Nanobody design against 2-amino-4-hydroxy-6-hydroxymethyldihydropteridine diphosphokinase

The target, this enzyme from Pseudomonadota: MPRIFVSIGSNIEPERNIRGAVRALRAAFGALTLSRVYECPPQGFSGDNFYNLVASFESAEPAEAVKARLAAIEGAHGRTRGERRLASRTLDLDLLLYGDAVVHRAGLDLPRADIREYAFVLAPLAEIAPDLHHPETGESYKTMWEKFQPSEPLRTVALDLETDGDSDMETRY

The starting nanobody, numbered sequentially along the chain: DVQLVESGGGLVQPGGSLRLSCAASESISDSRILAWYRQGPGEQRELVAVIFKYDTTSYADSVKGRFTISRDNAKNMVYLLMSNLRPEDTAVYYCNRYMGGPWGQGTQVTVSS

In silico complex, binder last:
């Protein structure tokens, strides 16, 4: 089964929405491998926090089906019925990788360009899969991270991502 | 690669206002997180303001309440409206993807009486 990687991001109530997203992903896809949670922007900022992490799991579902389930989880976290709140999104679940697939068409872009563009995507990806190689560049994610040199340092935050029934988390580490 | 070109800098008096513009060479509808940075004389480049997906924003404490980041995806533009400018705001201002590179030439803002 392909190993699938998803970026999980939120800048509206990020602790609650990240916990909700992890719970929903585990319910949908089973066991997850999780990176640490990264916080942006750095110290000395006011406004909305942005938290980001990467999750991986295995699934036999086609990439399009995985994307549709991610969209359903996003919708469950962003919509309030009966109000004039429009497509407010509090959660982003972006499909980063689907095994070694290379697909570049409308609605499906694998490997996702964010891997090469954002430190808060590449760092957590390199954390959980340092020895995997990007299907297009041929470099390991560890090497890509060492070369990236972000314009400012990343910070991690301690966030308890335990969910009901996840008794195996300790053995995964 | 998307190129970002900054403009709108200049010389202003303390308390004055400027609006900086950042034009993208390609659509920025795919760029979800954009930022303004600045580099003062002899200083390291620092983050000033970020606009996230769905147009939520964050600001350095030193500019909060005085600066506003915005974007117009139809025009492929990002803006920084700076008001109540102070001498310490003197810097070259850069637009980029948040935590990204490479850097453009920037636009100089000089606040001097």

All structures and binding effects described here were computed, and none was measured in an experiment.

1. The mutant combining R32I in CDR1 with Y54D in CDR2 came out far behind the parent, here the starting nanobody, in the prediction. R32 had only grazed target Y118, whereas Y54 had rested against target R89 and D92 and hydrogen-bonded to D92. An aspartate there might be repelled by D92, but the mutant could not be placed reliably, and the two effects could not be separated.

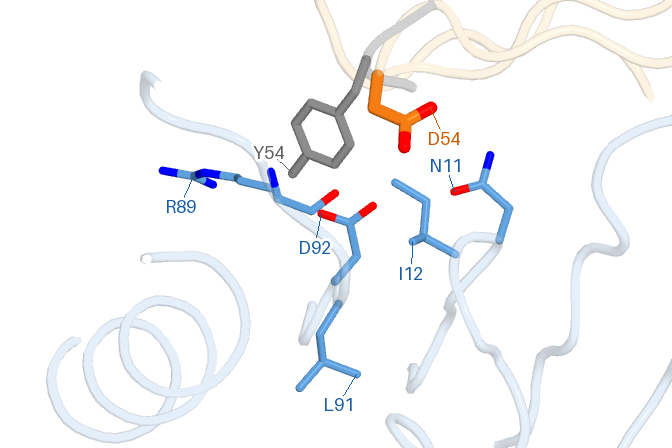
Y54D near target R89 and D92, with the mutant laid onto the parent's pose, the old side chain gray, the new one orange and target residues blue. Only one of the repeated predictions is pictured each time, with dashes for its possible hydrogen bonds; a bond that most other predictions lack is treated as absent in the text.

2. With Y54D and T56V, both in CDR2, predicted affinity was lower. T56 had hydrogen-bonded to target N11 and touched D48, and valine, though similar in shape, lacks the hydroxyl for that bond. Again the binding geometry was uncertain. Y54D was common to both mutants so far, which made it a suspect without establishing its role.

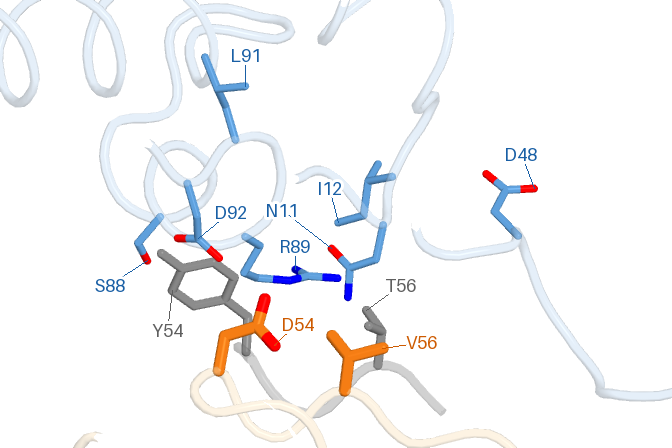
Y54D and T56V with target N11, D48, R89 and D92.

3. S58K in CDR2 left the prediction essentially unchanged. Serine had touched target P41 and hydrogen-bonded to the S46 backbone, while lysine lay against target F45 and bonded to the D48 backbone. Nearby, binder Y59 lost its backbone bond to target S46 and binder K64 gained a hydrogen bond to that residue. The exchange seemed roughly even, and the parent was kept.

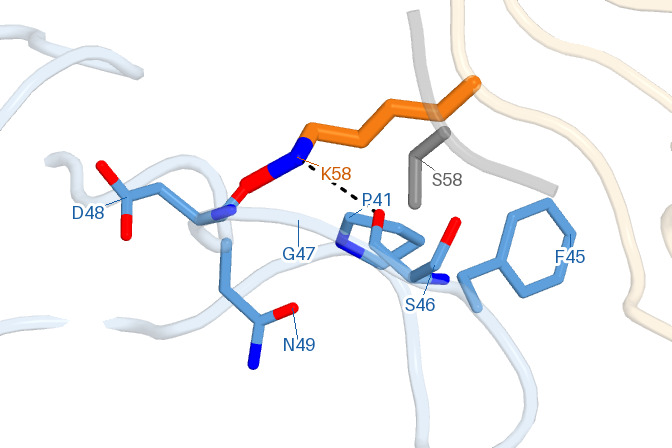
S58K beside target P41, F45, S46 and D48.

4. G101R in CDR3 gave a predicted gain. Glycine had made no consistent contact, but arginine reached target Q149, lying against it and hydrogen-bonding to its backbone. Binder M99 also gained a backbone-to-backbone bond with target S151. A long hydrogen-bond donor apparently suited this target loop, and the mutant became the parent.

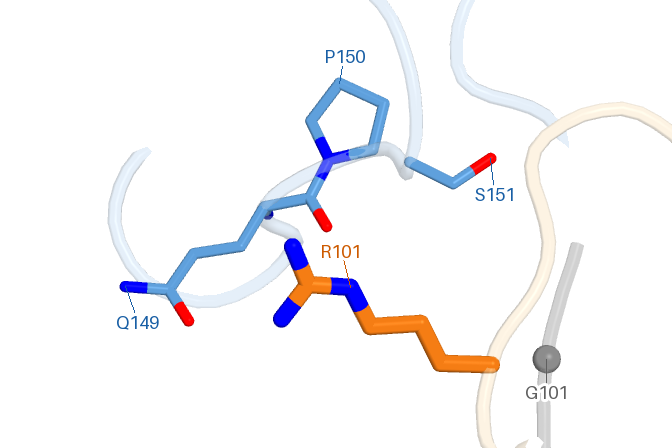
G101R with target Q149, P150 and S151.

5. The modelled interface improved with T56I in CDR2 and G100R in CDR3. Isoleucine exchanged the threonine's contacts with target N11 and D48 for a nonpolar one with F50, and binder T57 lost its backbone bonding to D48. G100 had merely brushed target S151, whereas arginine formed a salt bridge with target E117, bonded to its backbone and lay against F148. That pairing of opposite charges was a plausible source of the gain, though neither replacement was tested alone. Both were carried forward.

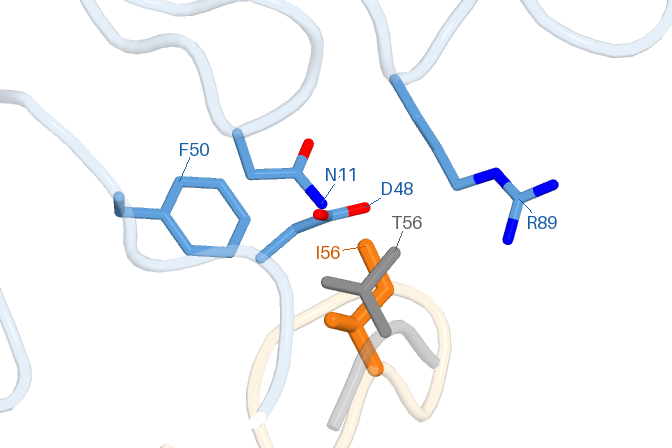
T56I among target N11, D48, F50 and R89.

6. V50K and I56V, both in CDR2, brought a large predicted loss. V50 had no persistent contact, and lysine there met target F45. The shorter valine at 56 no longer reached target F50 and only skimmed N11 and R89. Binder F52 lost target P41, and the CDR1 contacts around target Y118 rearranged. A charge beside an aromatic ring, reduced nonpolar contact, or both could have been responsible.

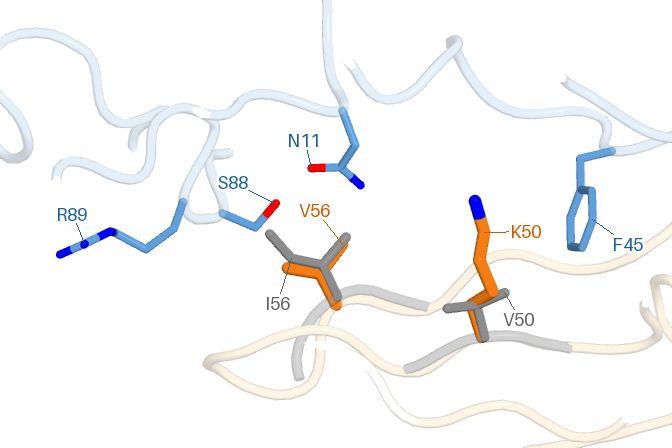
I56V and V50K with target N11, F45 and R89, the parent laid onto the mutant's pose.

7. I33P in CDR1 ranked far worse than the parent. Isoleucine had sat against the rings of target Y118 and F120, a natural setting for a branched hydrocarbon. Proline has less reach, restricts the backbone and lacks an amide hydrogen, so it may have disturbed both the contact and the loop. No dependable complex emerged to confirm this.

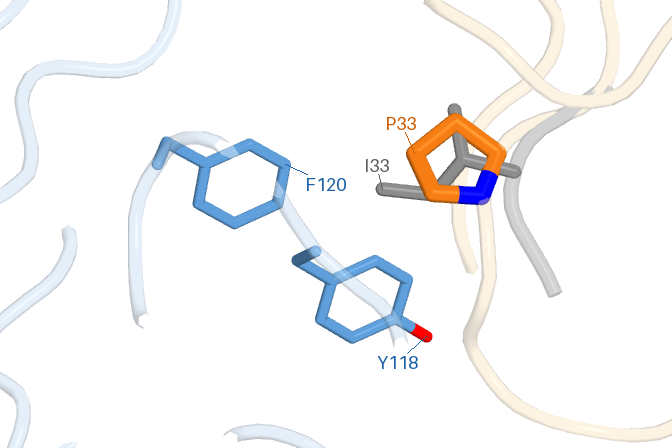
I33P near target Y118 and F120, with the mutant laid onto the parent's pose.

8. Predicted affinity was much lower with M99I in CDR3. Methionine had contacted target A119, P150, E152 and L154 while its backbone bonded to S151. Isoleucine retained only P150 and E152, and binder Y37 also stopped resting against target E152. Since both side chains are hydrophobic, shape was the likely issue: methionine is long and flexible, whereas isoleucine branches close to the backbone.

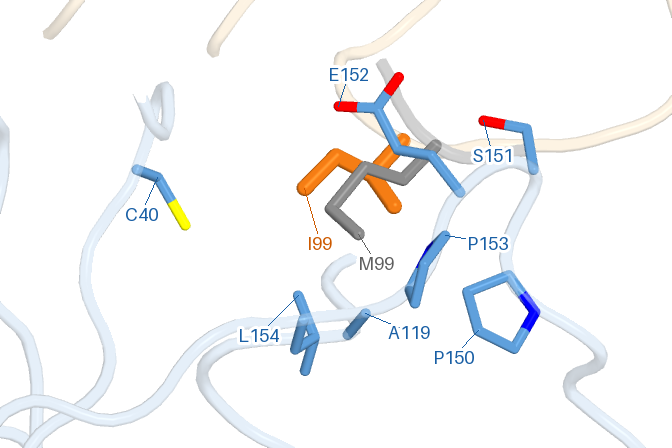
M99I with target A119, P150, S151, E152 and L154.

9. V50P in CDR2 came out level with the parent in the prediction. Proline touched target F45, where valine had made no lasting contact, but binder F52 and I56 both lost target F50. One nonpolar contact may simply have offset the loss of others. The parent's valine stayed.

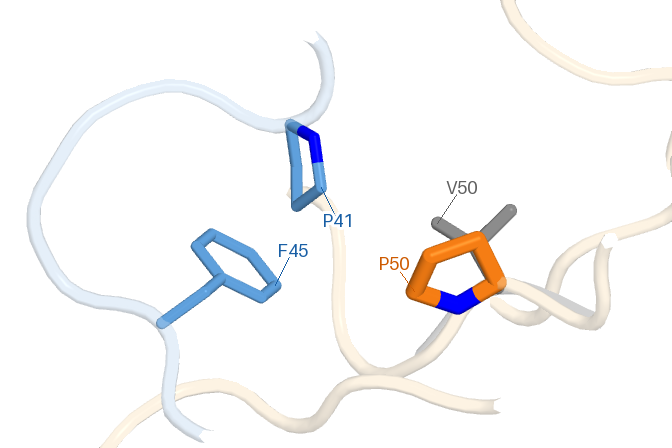
V50P beside target P41 and F45.

10. I56F in CDR2 ranked better. Phenylalanine gave up the isoleucine's contact with target F50 and instead spread across N11, I12 and D48, while binder L47 and V50 both gained contact with target P41. The broad ring probably covered this surface more fully, even though binder K53 now sat near the like charge of target R112. This mutant became the parent.

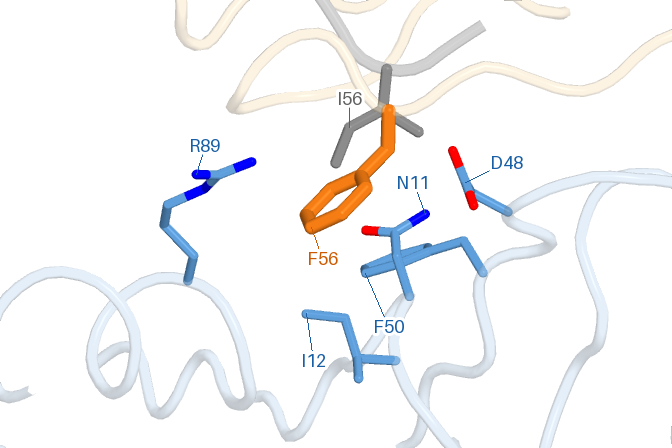
I56F with target N11, I12, D48 and F50.

11. With S31T in CDR1 and S58K in CDR2, the modelled interface deteriorated sharply. The backbone of S31 had hydrogen-bonded to target Y118, which threonine scarcely reached. Lysine at 58 kept the serine's contacts with target P41 and S46 and added F45 and D48, but lost a bond to N49. Binder L47 and V50 lost target P41, and binder Y54 lost its bond to D92. The earlier neutral result for S58K cast suspicion on S31T, but the parent had changed since then, so either could have contributed.

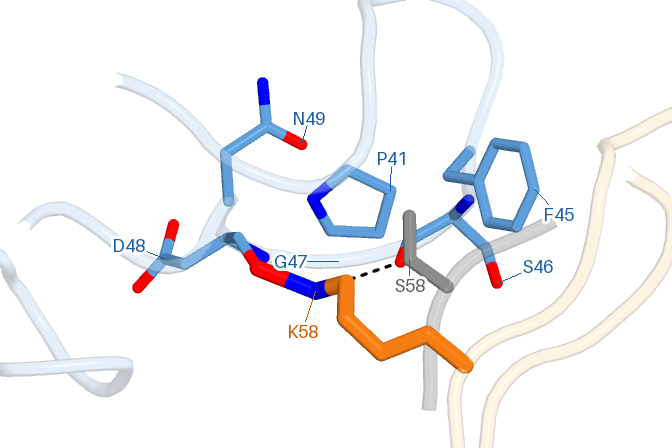
S58K with target P41, F45, S46, D48 and N49.

12. R32S in CDR1 together with M99N in CDR3 came out behind in the prediction. In this parent R32 formed a salt bridge with target E117, while serine made only slight contact with Y118. Asparagine at 99 kept the backbone bond to target S151 and added hydrogen bonds to S151 and E152, yet, like isoleucine, it missed A119 and L154. Binder Y37 also lost its hold on target E152. The added polar bonds apparently did not make up for the combined losses.

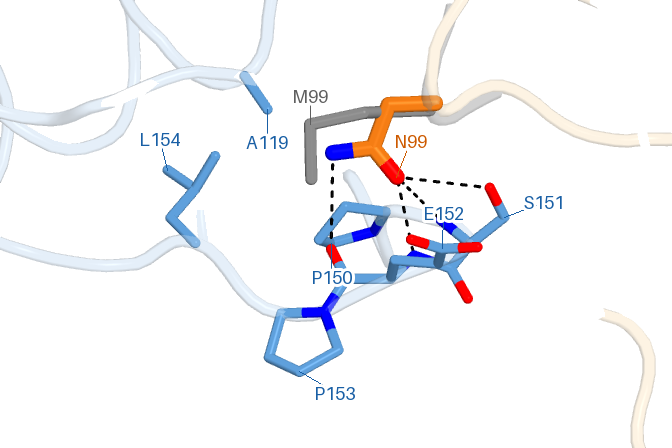
M99N with target A119, S151, E152 and L154.

13. F52N in CDR2 produced a large predicted loss. The phenylalanine ring had nestled against target C40, P41 and F50, and asparagine replaced all of this with a hydrogen bond to target N11. Binder S31 and I33 also lost their contacts with target Y118, as binder R32 found new partners. A small amide was presumably a poor substitute for a ring on so nonpolar a patch.

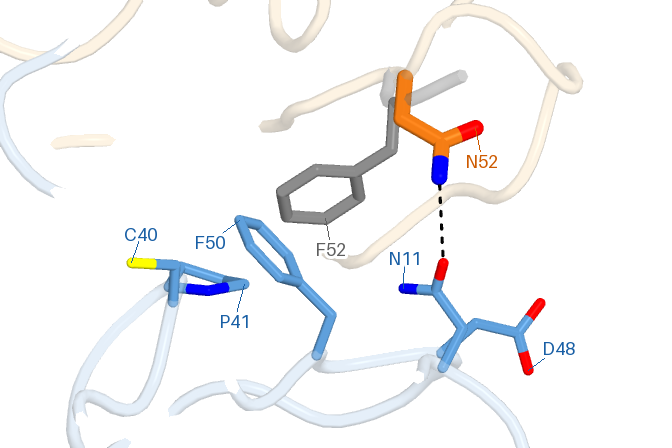
F52N with target N11, C40, P41 and F50.

14. Y54D in CDR2, this time alone, ranked far worse. Tyrosine had hydrogen-bonded to target D92 and the S88 backbone while lying against R89, and aspartate kept only the R89 contact. Binder R32 picked up salt bridges to target D94 and D114, but these did not rescue the prediction. Aspartate is shorter, cannot normally donate a hydrogen bond and shares the charge of D92, which could also help explain the first two mutants.

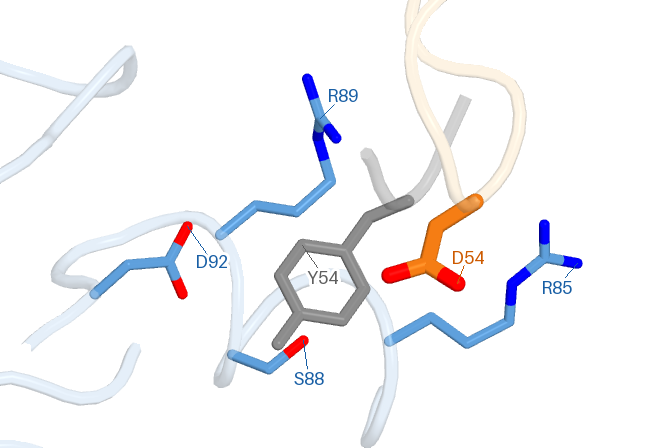
Y54D with target S88, R89 and D92.

15. S31R in CDR1 made no appreciable difference to predicted affinity. Arginine preserved the serine's backbone bond to target Y118 and added a salt bridge with D94, but it also approached the positive charge of target R112. Attraction and repulsion may have cancelled, and the parent was retained.

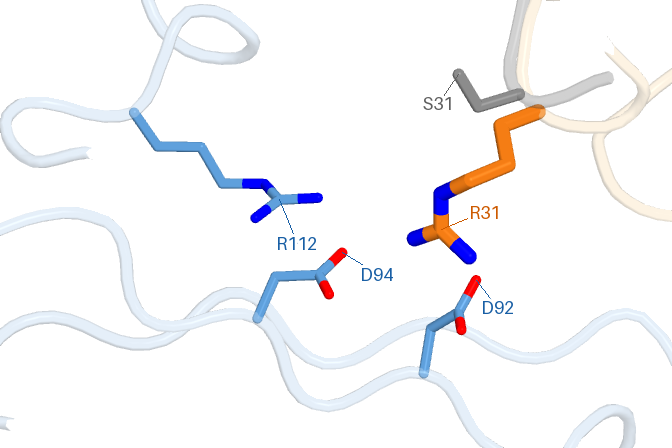
S31R near target D92, D94 and R112.

The best design was the mutant from trial 10, carrying T56F, G100R and G101R relative to the start, and it came out far ahead of the starting nanobody in the prediction, with a confidently modelled interface.

Its sequence: DVQLVESGGGLVQPGGSLRLSCAASESISDSRILAWYRQGPGEQRELVAVIFKYDFTSYADSVKGRFTISRDNAKNMVYLLMSNLRPEDTAVYYCNRYMRRPWGQGTQVTVSS

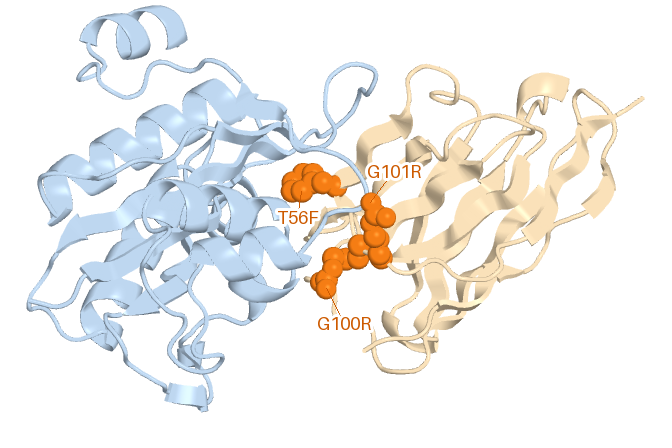
The final complex, with the target pale blue, the binder pale orange and the side chains that differ from the start shown as orange spheres.

Overall, the predictions favored large or well-fitted hydrophobic side chains on the binder: F52 against target C40, P41 and F50, F56 across N11, I12 and D48, I33 against Y118 and F120, and an unbranched M99 reaching A119 and L154. Binder Y54 supplied both a ring for target R89 and hydrogen bonds to S88 and D92. Binder residues 57 to 61 held the target's G44 to D48 loop, largely through hydrogen bonds involving the backbone.

Positive charge was favored in CDR3, with R101 reaching the target Q149 backbone and R100 joining binder R32 and R97 at target E117, although R100 was never assessed alone. Arginine at binder position 31, near target R112, offered no net benefit. The predictions argued most clearly against aspartate at 54, a small polar residue at 52, proline at 33 and isoleucine at 99, and new hydrogen bonds did not compensate in mutants that gave up close nonpolar contact at 52 or 99.